Interviewer: The target is the NlpE N-terminal domain-containing protein from Myroides guanonis: MKYLILFSLITLSIACSQKDLIIQNIEKNIGSKISKEVKKVYIINENSIACIKCFNAFISYVQDKELDKDELLIVNNTGNSVDIDSFKTKKNTYIMHDYDFISEPHLGVMYIKNSKTDSILNITPENIMDFITSNSR

The starting nanobody, numbered sequentially, is: QVQLAETGGGLVQPGGARTLSCAASESISSMQSIGWYRQAPGKPRELVAEIYGGGSIKYGDSLKGRFTISRDNAANTVNLQMNNLAPEDTALYYCNALVFVGLENEQYWGQGTQVTVSS

Computed backbone of the complex, before any changes:
Amino acid sequence: MKYLILFSLITLSIACSQKDLIIQNIEKNIGSKISKEVKKVYIINENSIACIKCFNAFISYVQDKELDKDELLIVNNTGNSVDIDSFKTKKNTYIMHDYDFISEPHLGVMYIKNSKTDSILNITPENIMDFITSNSR
Amino acid sequence: QVQLAETGGGLVQPGGARTLSCAASESISSMQSIGWYRQAPGKPRELVAEIYGGGSIKYGDSLKGRFTISRDNAANTVNLQMNNLAPEDTALYYCNALVFVGLENEQYWGQGTQVTVSS
């Protein structure tokens, strides 16, 4: 019990530090402070994904979603598993190629509050269907 | 509004070489990506090569290493060196730029320049 609580506190502290680096590195690449304009950032990072097909449901959900004006999609293309041309015409979408994120999610959603990363949801094979079901409305 | 102007097209013999150039009305160093597509008659438009803002380059699958893309920031151009041209390279070559401003993803196209490889 103590080890689980202590481990959770340490992981949370590390995740908060990594959240700040992720959004800062994205903003440096874009050249603007997107954290002042958006509340939600979807991330499709093809880099370091061993099984992109395992996440097709999330990729399709985000690709088909009409993003709100305060939402952003980041696509980091490193191969040909993601059809990058389909994203070039999508609104509120920023495309990178071979960008090296310092810390990841490889697929996920960053929630922005008060111009800072509030939380990050990493999409996994275990949670992908729950995410889609909860967010399809 | 970004304007793109292609030059360097024309008639070329098989095995020949040609350099295409695309001049942009805005700084290419600030673009999300800039590069080349081509469309042969009766075929879909396909990626030839493009350079992203960080300097990384993506080539289309069908080029077999014969084409090289580069940018010249001083001239504000993106150039496509095409070597060992064959009749299947005959197409209208388009400059393409992707610009991200105000959370908007805007794509711009030039009018295209024709490259014709005699059979």

Every structure and binding outcome here is computed, not measured.

Consider S56M with L103F. The binder's Ser56, in CDR2, hydrogen-bonds to target His97, while Leu103, in CDR3, touches target Val38 and pairs backbones with Asn92. Does this raise, lower or preserve predicted binding?

Designer: Lowers it sharply, leaving no reliable pose. Methionine lacks serine's hydroxyl, which may matter, but either swap could be responsible.

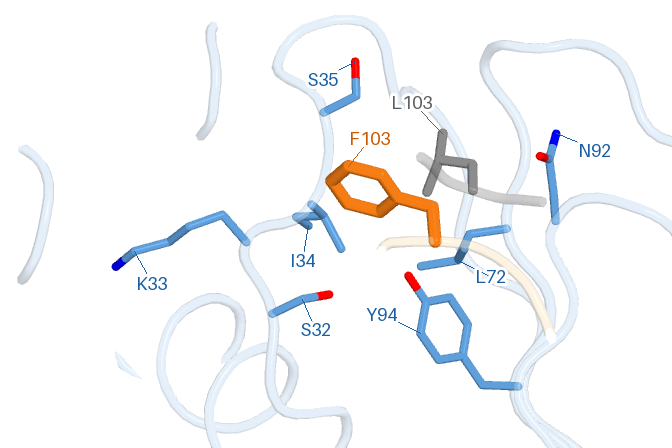
L103F near target Leu72, Asn92 and Tyr94, with the old side chain gray, the new one orange and target residues blue. These views use one predicted model apiece and draw its polar contacts as dashes; a bond that most other predictions lack is treated as absent in the text.

Interviewer: Quick sanity check on I57F with N105A. Ile57, in CDR2, grazes target His97; Asn105, in CDR3, hydrogen-bonds to the target backbone at Lys88 and Thr93. Predicted gain, loss or wash?

Designer: A large loss, with no dependable placement. Alanine cannot make those side-chain bonds, though the bulkier Phe57 may contribute.

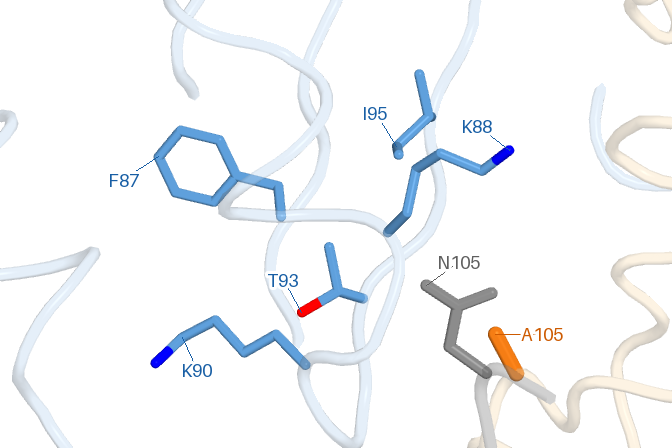
N105A beside target Lys88, Lys90 and Thr93.

Interviewer: What's the verdict on L103V with N105G, changing the residues that meet target Asn92 and Thr93?

Designer: Unfavourable, with much weaker predicted binding and an uncertain pose. Losing the binder's Asn105 amide is again a plausible cause.

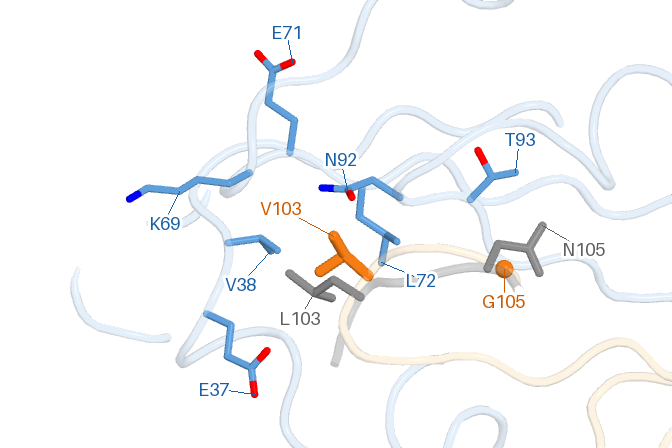
L103V and N105G laid onto the earlier design's pose, near target Val38, Asn92 and Thr93.

Interviewer: Tyr52, in CDR2, rests against target Ile95, Met96 and His97. Is the mutant combining Y52F and N105D predicted to bind more strongly?

Designer: No, it appears to bind far more weakly, and no clear pose emerges. Aspartate matches asparagine's shape but cannot donate hydrogen bonds to backbone carbonyls. That could explain it, as could the missing tyrosine hydroxyl.

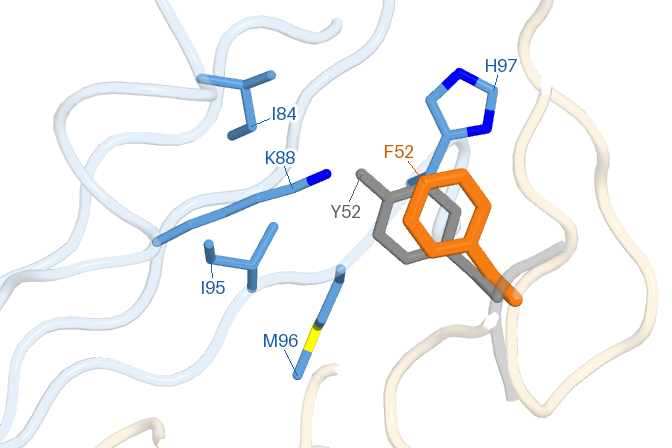
Y52F laid onto the earlier design's pose, beside target Ile95, Met96 and His97.

Interviewer: Consider L98D with Q107Y, both in CDR3. Leu98 lies against target Lys88, and Gln107 brushes Lys88 and Thr89. Does predicted binding rise, fall or hold?

Designer: It falls steeply, and the placement is unreliable. Aspartate might seem to suit lysine, but lysine also has a greasy stem, which leucine may be covering.

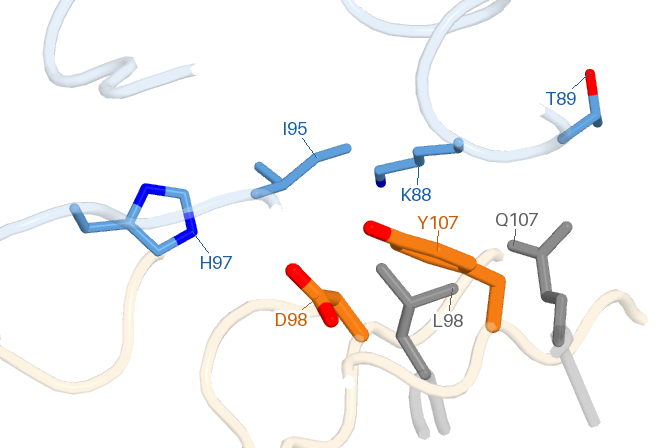
Q107Y and L98D around target Lys88 and Thr89.

Interviewer: Quick check on E50Q with L98N. Glu50, in CDR2, forms a salt bridge with the target lysine that Leu98 touches. Predicted gain, loss or wash?

Designer: A heavy loss, without a settled pose. Target Lys88 probably misses its charge partner, its nonpolar neighbour or both.

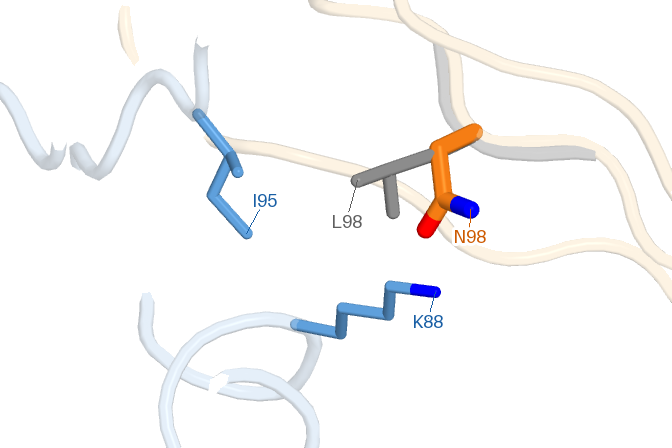
L98N laid onto the earlier design's pose, near target Lys88 and Ile95.

Interviewer: What's the verdict on Q32Y with Q107W? Gln32, in CDR1, contacts target Tyr94 and Ile95, hydrogen-bonding to the latter's backbone. Gln107 sits at the fringe.

Designer: Strongly unfavourable in the prediction, with no trustworthy pose. Tyrosine may be unable to reproduce that bond, or either ring may crowd the interface.

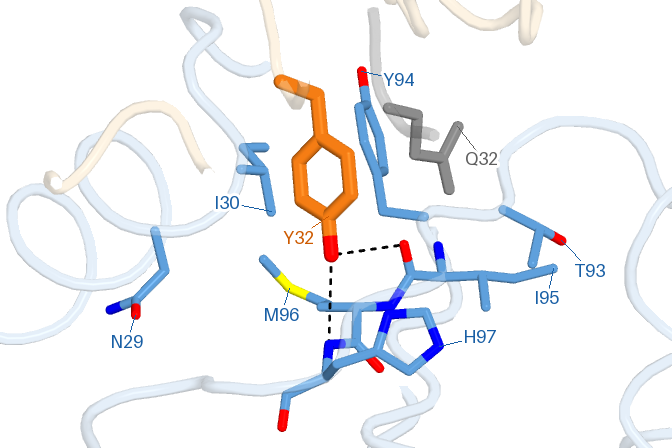
Q32Y beside target Tyr94, Ile95 and Met96.

Interviewer: Gly54, in CDR2, has no consistent contact, while Phe100, in CDR3, nestles against target Ile30, Leu72, Thr93 and Tyr94. Is the G54R and F100P mutant predicted to bind more strongly?

Designer: No, far more weakly, and it finds no convincing position. Proline probably cannot cover that largely hydrophobic patch, and it restricts the loop.

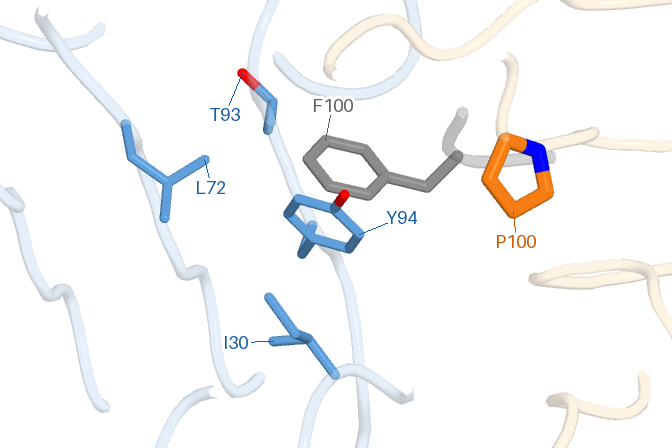
F100P facing target Ile30, Leu72, Thr93 and Tyr94.

Interviewer: Consider F100P with L103P, replacing the ring on that patch and the leucine by target Val38 and Asn92. Does it raise, lower or preserve predicted binding?

Designer: Lowers it greatly, though this time there is a pose. Pro103 keeps the backbone bond to target Asn92, and new hydrogen bonds reach target Asn29, Thr93 and His97. But Pro100 makes no lasting contact, suggesting that those bonds cannot replace aromatic packing.

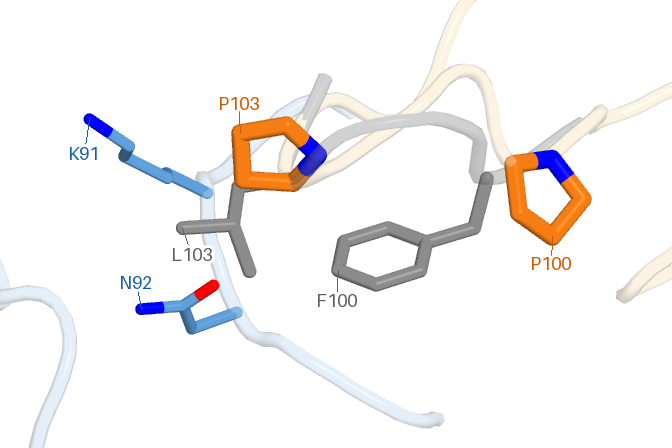
L103P and F100P near target Lys91 and Asn92, with the old binder laid onto the new pose.

Interviewer: Quick check on L98M with N105I, where both original residues contact target Lys88. Predicted gain, loss or wash?

Designer: A large loss, with the pose unresolved. Methionine stays hydrophobic, but isoleucine cannot replace the amide's hydrogen bonds, perhaps the greater cost. The starting design remains the current lead.

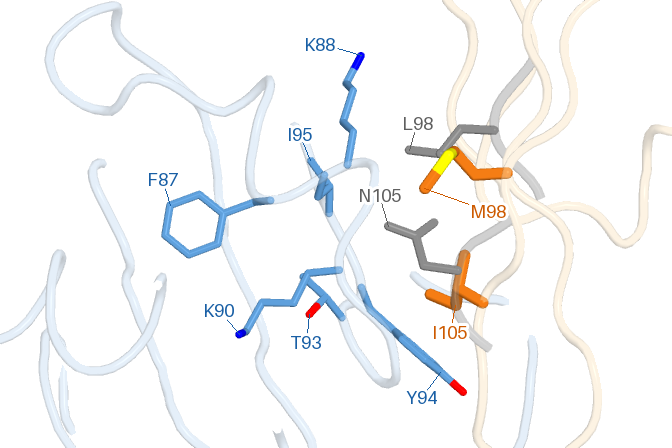
N105I and L98M near target Lys88, Thr93 and Ile95.

Interviewer: What's the verdict on G53F with K58R, both in CDR2? Gly53 has no regular partner; Lys58 hydrogen-bonds to target Asn77 and leans on His97.

Designer: Favourable: predicted binding improves, and this becomes the current lead. Phe53 packs against target Tyr99. Arg58 keeps His97, adds Ile84 and forms a salt bridge with Asp85, despite sitting near the positive Lys88. Elsewhere, the binder's Glu50 approaches the like-charged Asp85, Tyr52 trades Ile95 for Ile84, and Leu103 leaves Val38. The new ring contact and charge pair plausibly outweigh the costs, but I can't divide the credit.

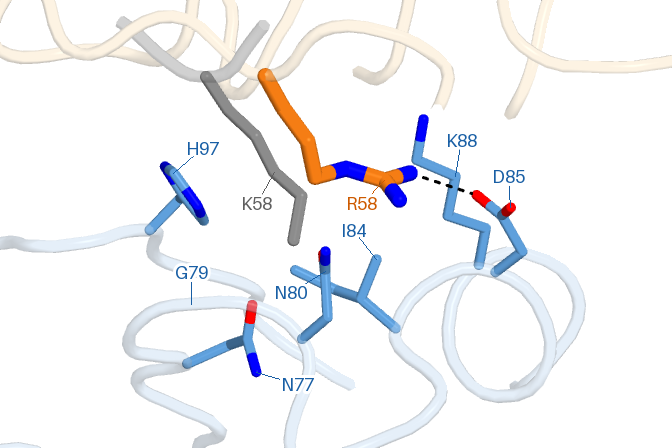
K58R among target Asn77, Ile84, Asp85, Lys88 and His97.

Interviewer: In that lead, Gly54 just reaches target Tyr99, and Glu104, in CDR3, skims target Lys91 and Asn92. Is the G54K and E104R mutant predicted to bind more strongly?

Designer: Yes, it appears to, and both swaps carry forward. Lys54 lies against Tyr99, while Arg104 packs on Lys91 and hydrogen-bonds to Asn92. The binder's Asn105 gains packing and a backbone bond with Lys91, and Tyr52 returns from Ile84 to Ile95. Long side chains seem to add contact at the edges, even with arginine beside a lysine.

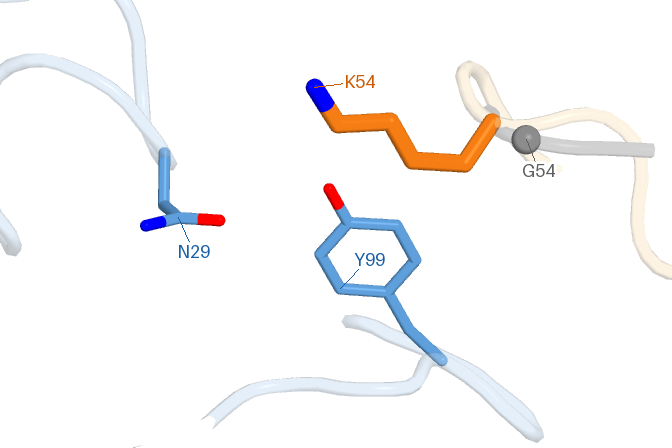
G54K near target Asn29 and Tyr99.

Interviewer: Consider F100W with L103G. Phe100 still covers the target's Ile30 and Leu72 patch, and Leu103 now touches target Glu37. Does predicted binding rise, fall or hold?

Designer: It rises, making this the current lead. Trp100 packs against target Leu72, Asn92, Thr93 and Tyr94 and hydrogen-bonds to Ser32, while Gly103 only grazes Lys91 and Asn92. Phe53 picks up target Gly31, though Arg104 loses its Asn92 bond and nears Lys91's positive charge. Tryptophan offers a broad ring plus a hydrogen-bond donor, and glycine may help the loop accommodate it. Leucine at 103 looks dispensable, at least alongside tryptophan.

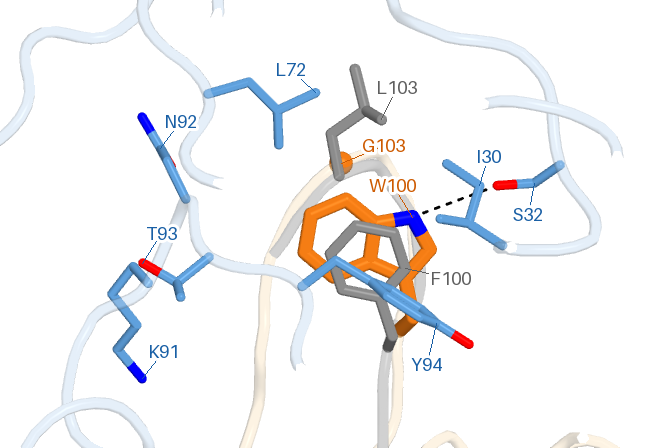
F100W and L103G near target Ser32, Leu72, Asn92 and Tyr94.

Interviewer: Quick check on L98I with R104K. Leu98 rests on target Lys88, and Arg104 on target Lys91. Predicted gain, loss or wash?

Designer: A large loss, with no credible pose. Both swaps are conservative, and the contacts don't explain the drop.

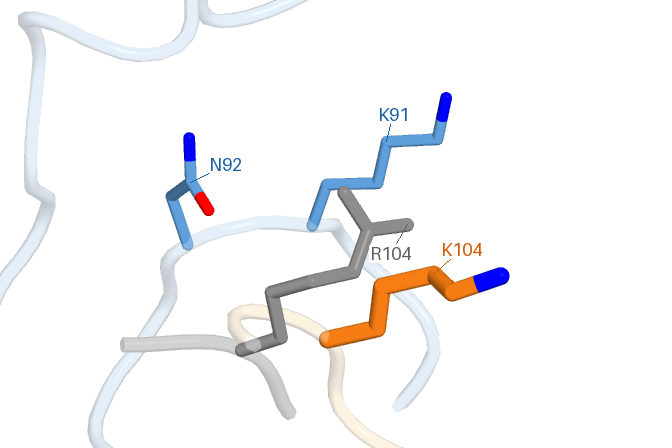
R104K beside target Lys91 and Asn92.

Interviewer: What's the verdict on S56L with W100E? Ser56 hydrogen-bonds to target His97's backbone, and Trp100 spans target Ser32, Leu72 and Tyr94.

Designer: Unfavourable, with much weaker predicted binding and no secure placement. Glutamate would bring charge to a largely nonpolar patch, and leucine removes a hydroxyl. Either could hurt.

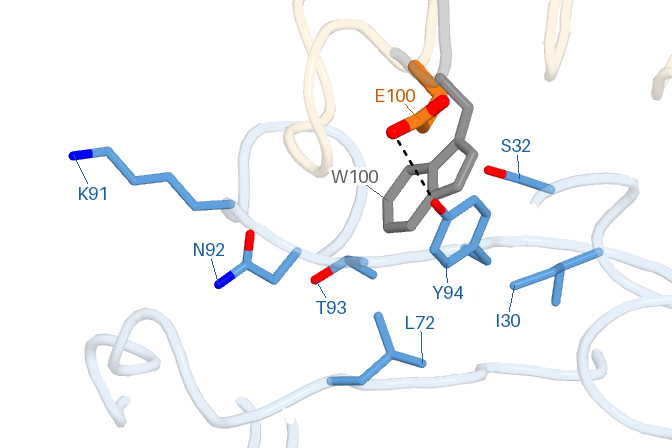
W100E facing target Ser32, Leu72 and Tyr94.

Interviewer: Arg58 pairs with target Asp85 and touches Ile84 and His97, while Leu98 flanks target Lys88. Is the R58S and L98G mutant predicted to bind more strongly?

Designer: No, it appears far weaker, and the pose is undetermined. Shortening both side chains probably strips away the salt bridge and the packing around the target's helix.

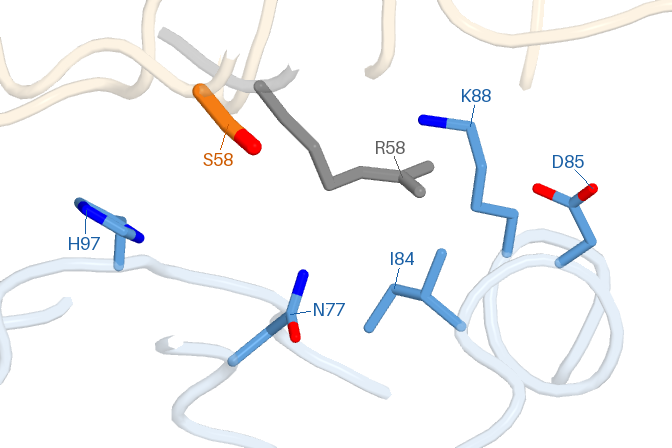
R58S near target Ile84, Asp85 and His97.

Interviewer: Which design comes out best overall?

Designer: The one carrying G53F, G54K, K58R, F100W, L103G and E104R. It is predicted to bind far better than the start, with a confidently modelled interface. Its sequence is: QVQLAETGGGLVQPGGARTLSCAASESISSMQSIGWYRQAPGKPRELVAEIYFKGSIRYGDSLKGRFTISRDNAANTVNLQMNNLAPEDTALYYCNALVWVGGRNEQYWGQGTQVTVSS

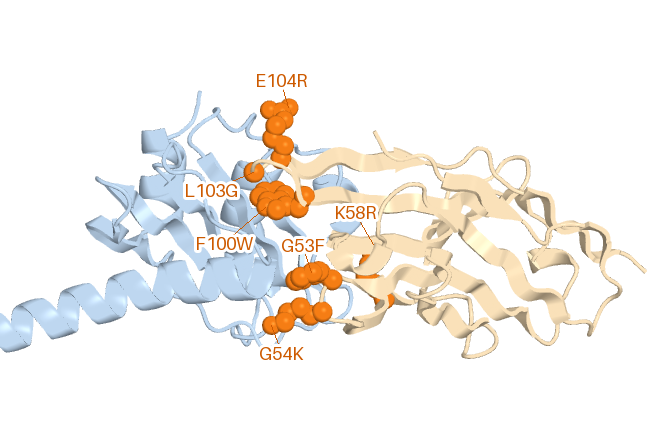
The final complex, target pale blue and binder pale orange, with side chains that differ from the start as orange spheres.

Interviewer: So what does this target want from a binder?

Designer: The predictions favour hydrogen bonds along the target's exposed backbone, supplied by the binder's Gln32 at Ile95, Ser56 at His97, and Asn105 at Lys90, Lys91 and Thr93. They favour aromatic packing too: Trp100 against target Leu72 and Tyr94, Tyr52 along Ile95 to Tyr99, and Phe53 by Gly31.

On the target's helix, Lys88 is met by the binder's acidic Glu50 and nonpolar Leu98, Asp85 pairs with Arg58, and framework Tyr37 hydrogen-bonds to both target residues. At the edges, long side chains fit, with Lys54 on target Tyr99 and Arg104 on Lys91, while binder position 103 can be glycine.

The predictions argue against proline or glutamate at binder position 100, bulky nonpolar residues at 56, and replacing Leu98 or Asn105, even with close relatives. Every mutant pairs two swaps, so these single-position preferences remain inferences.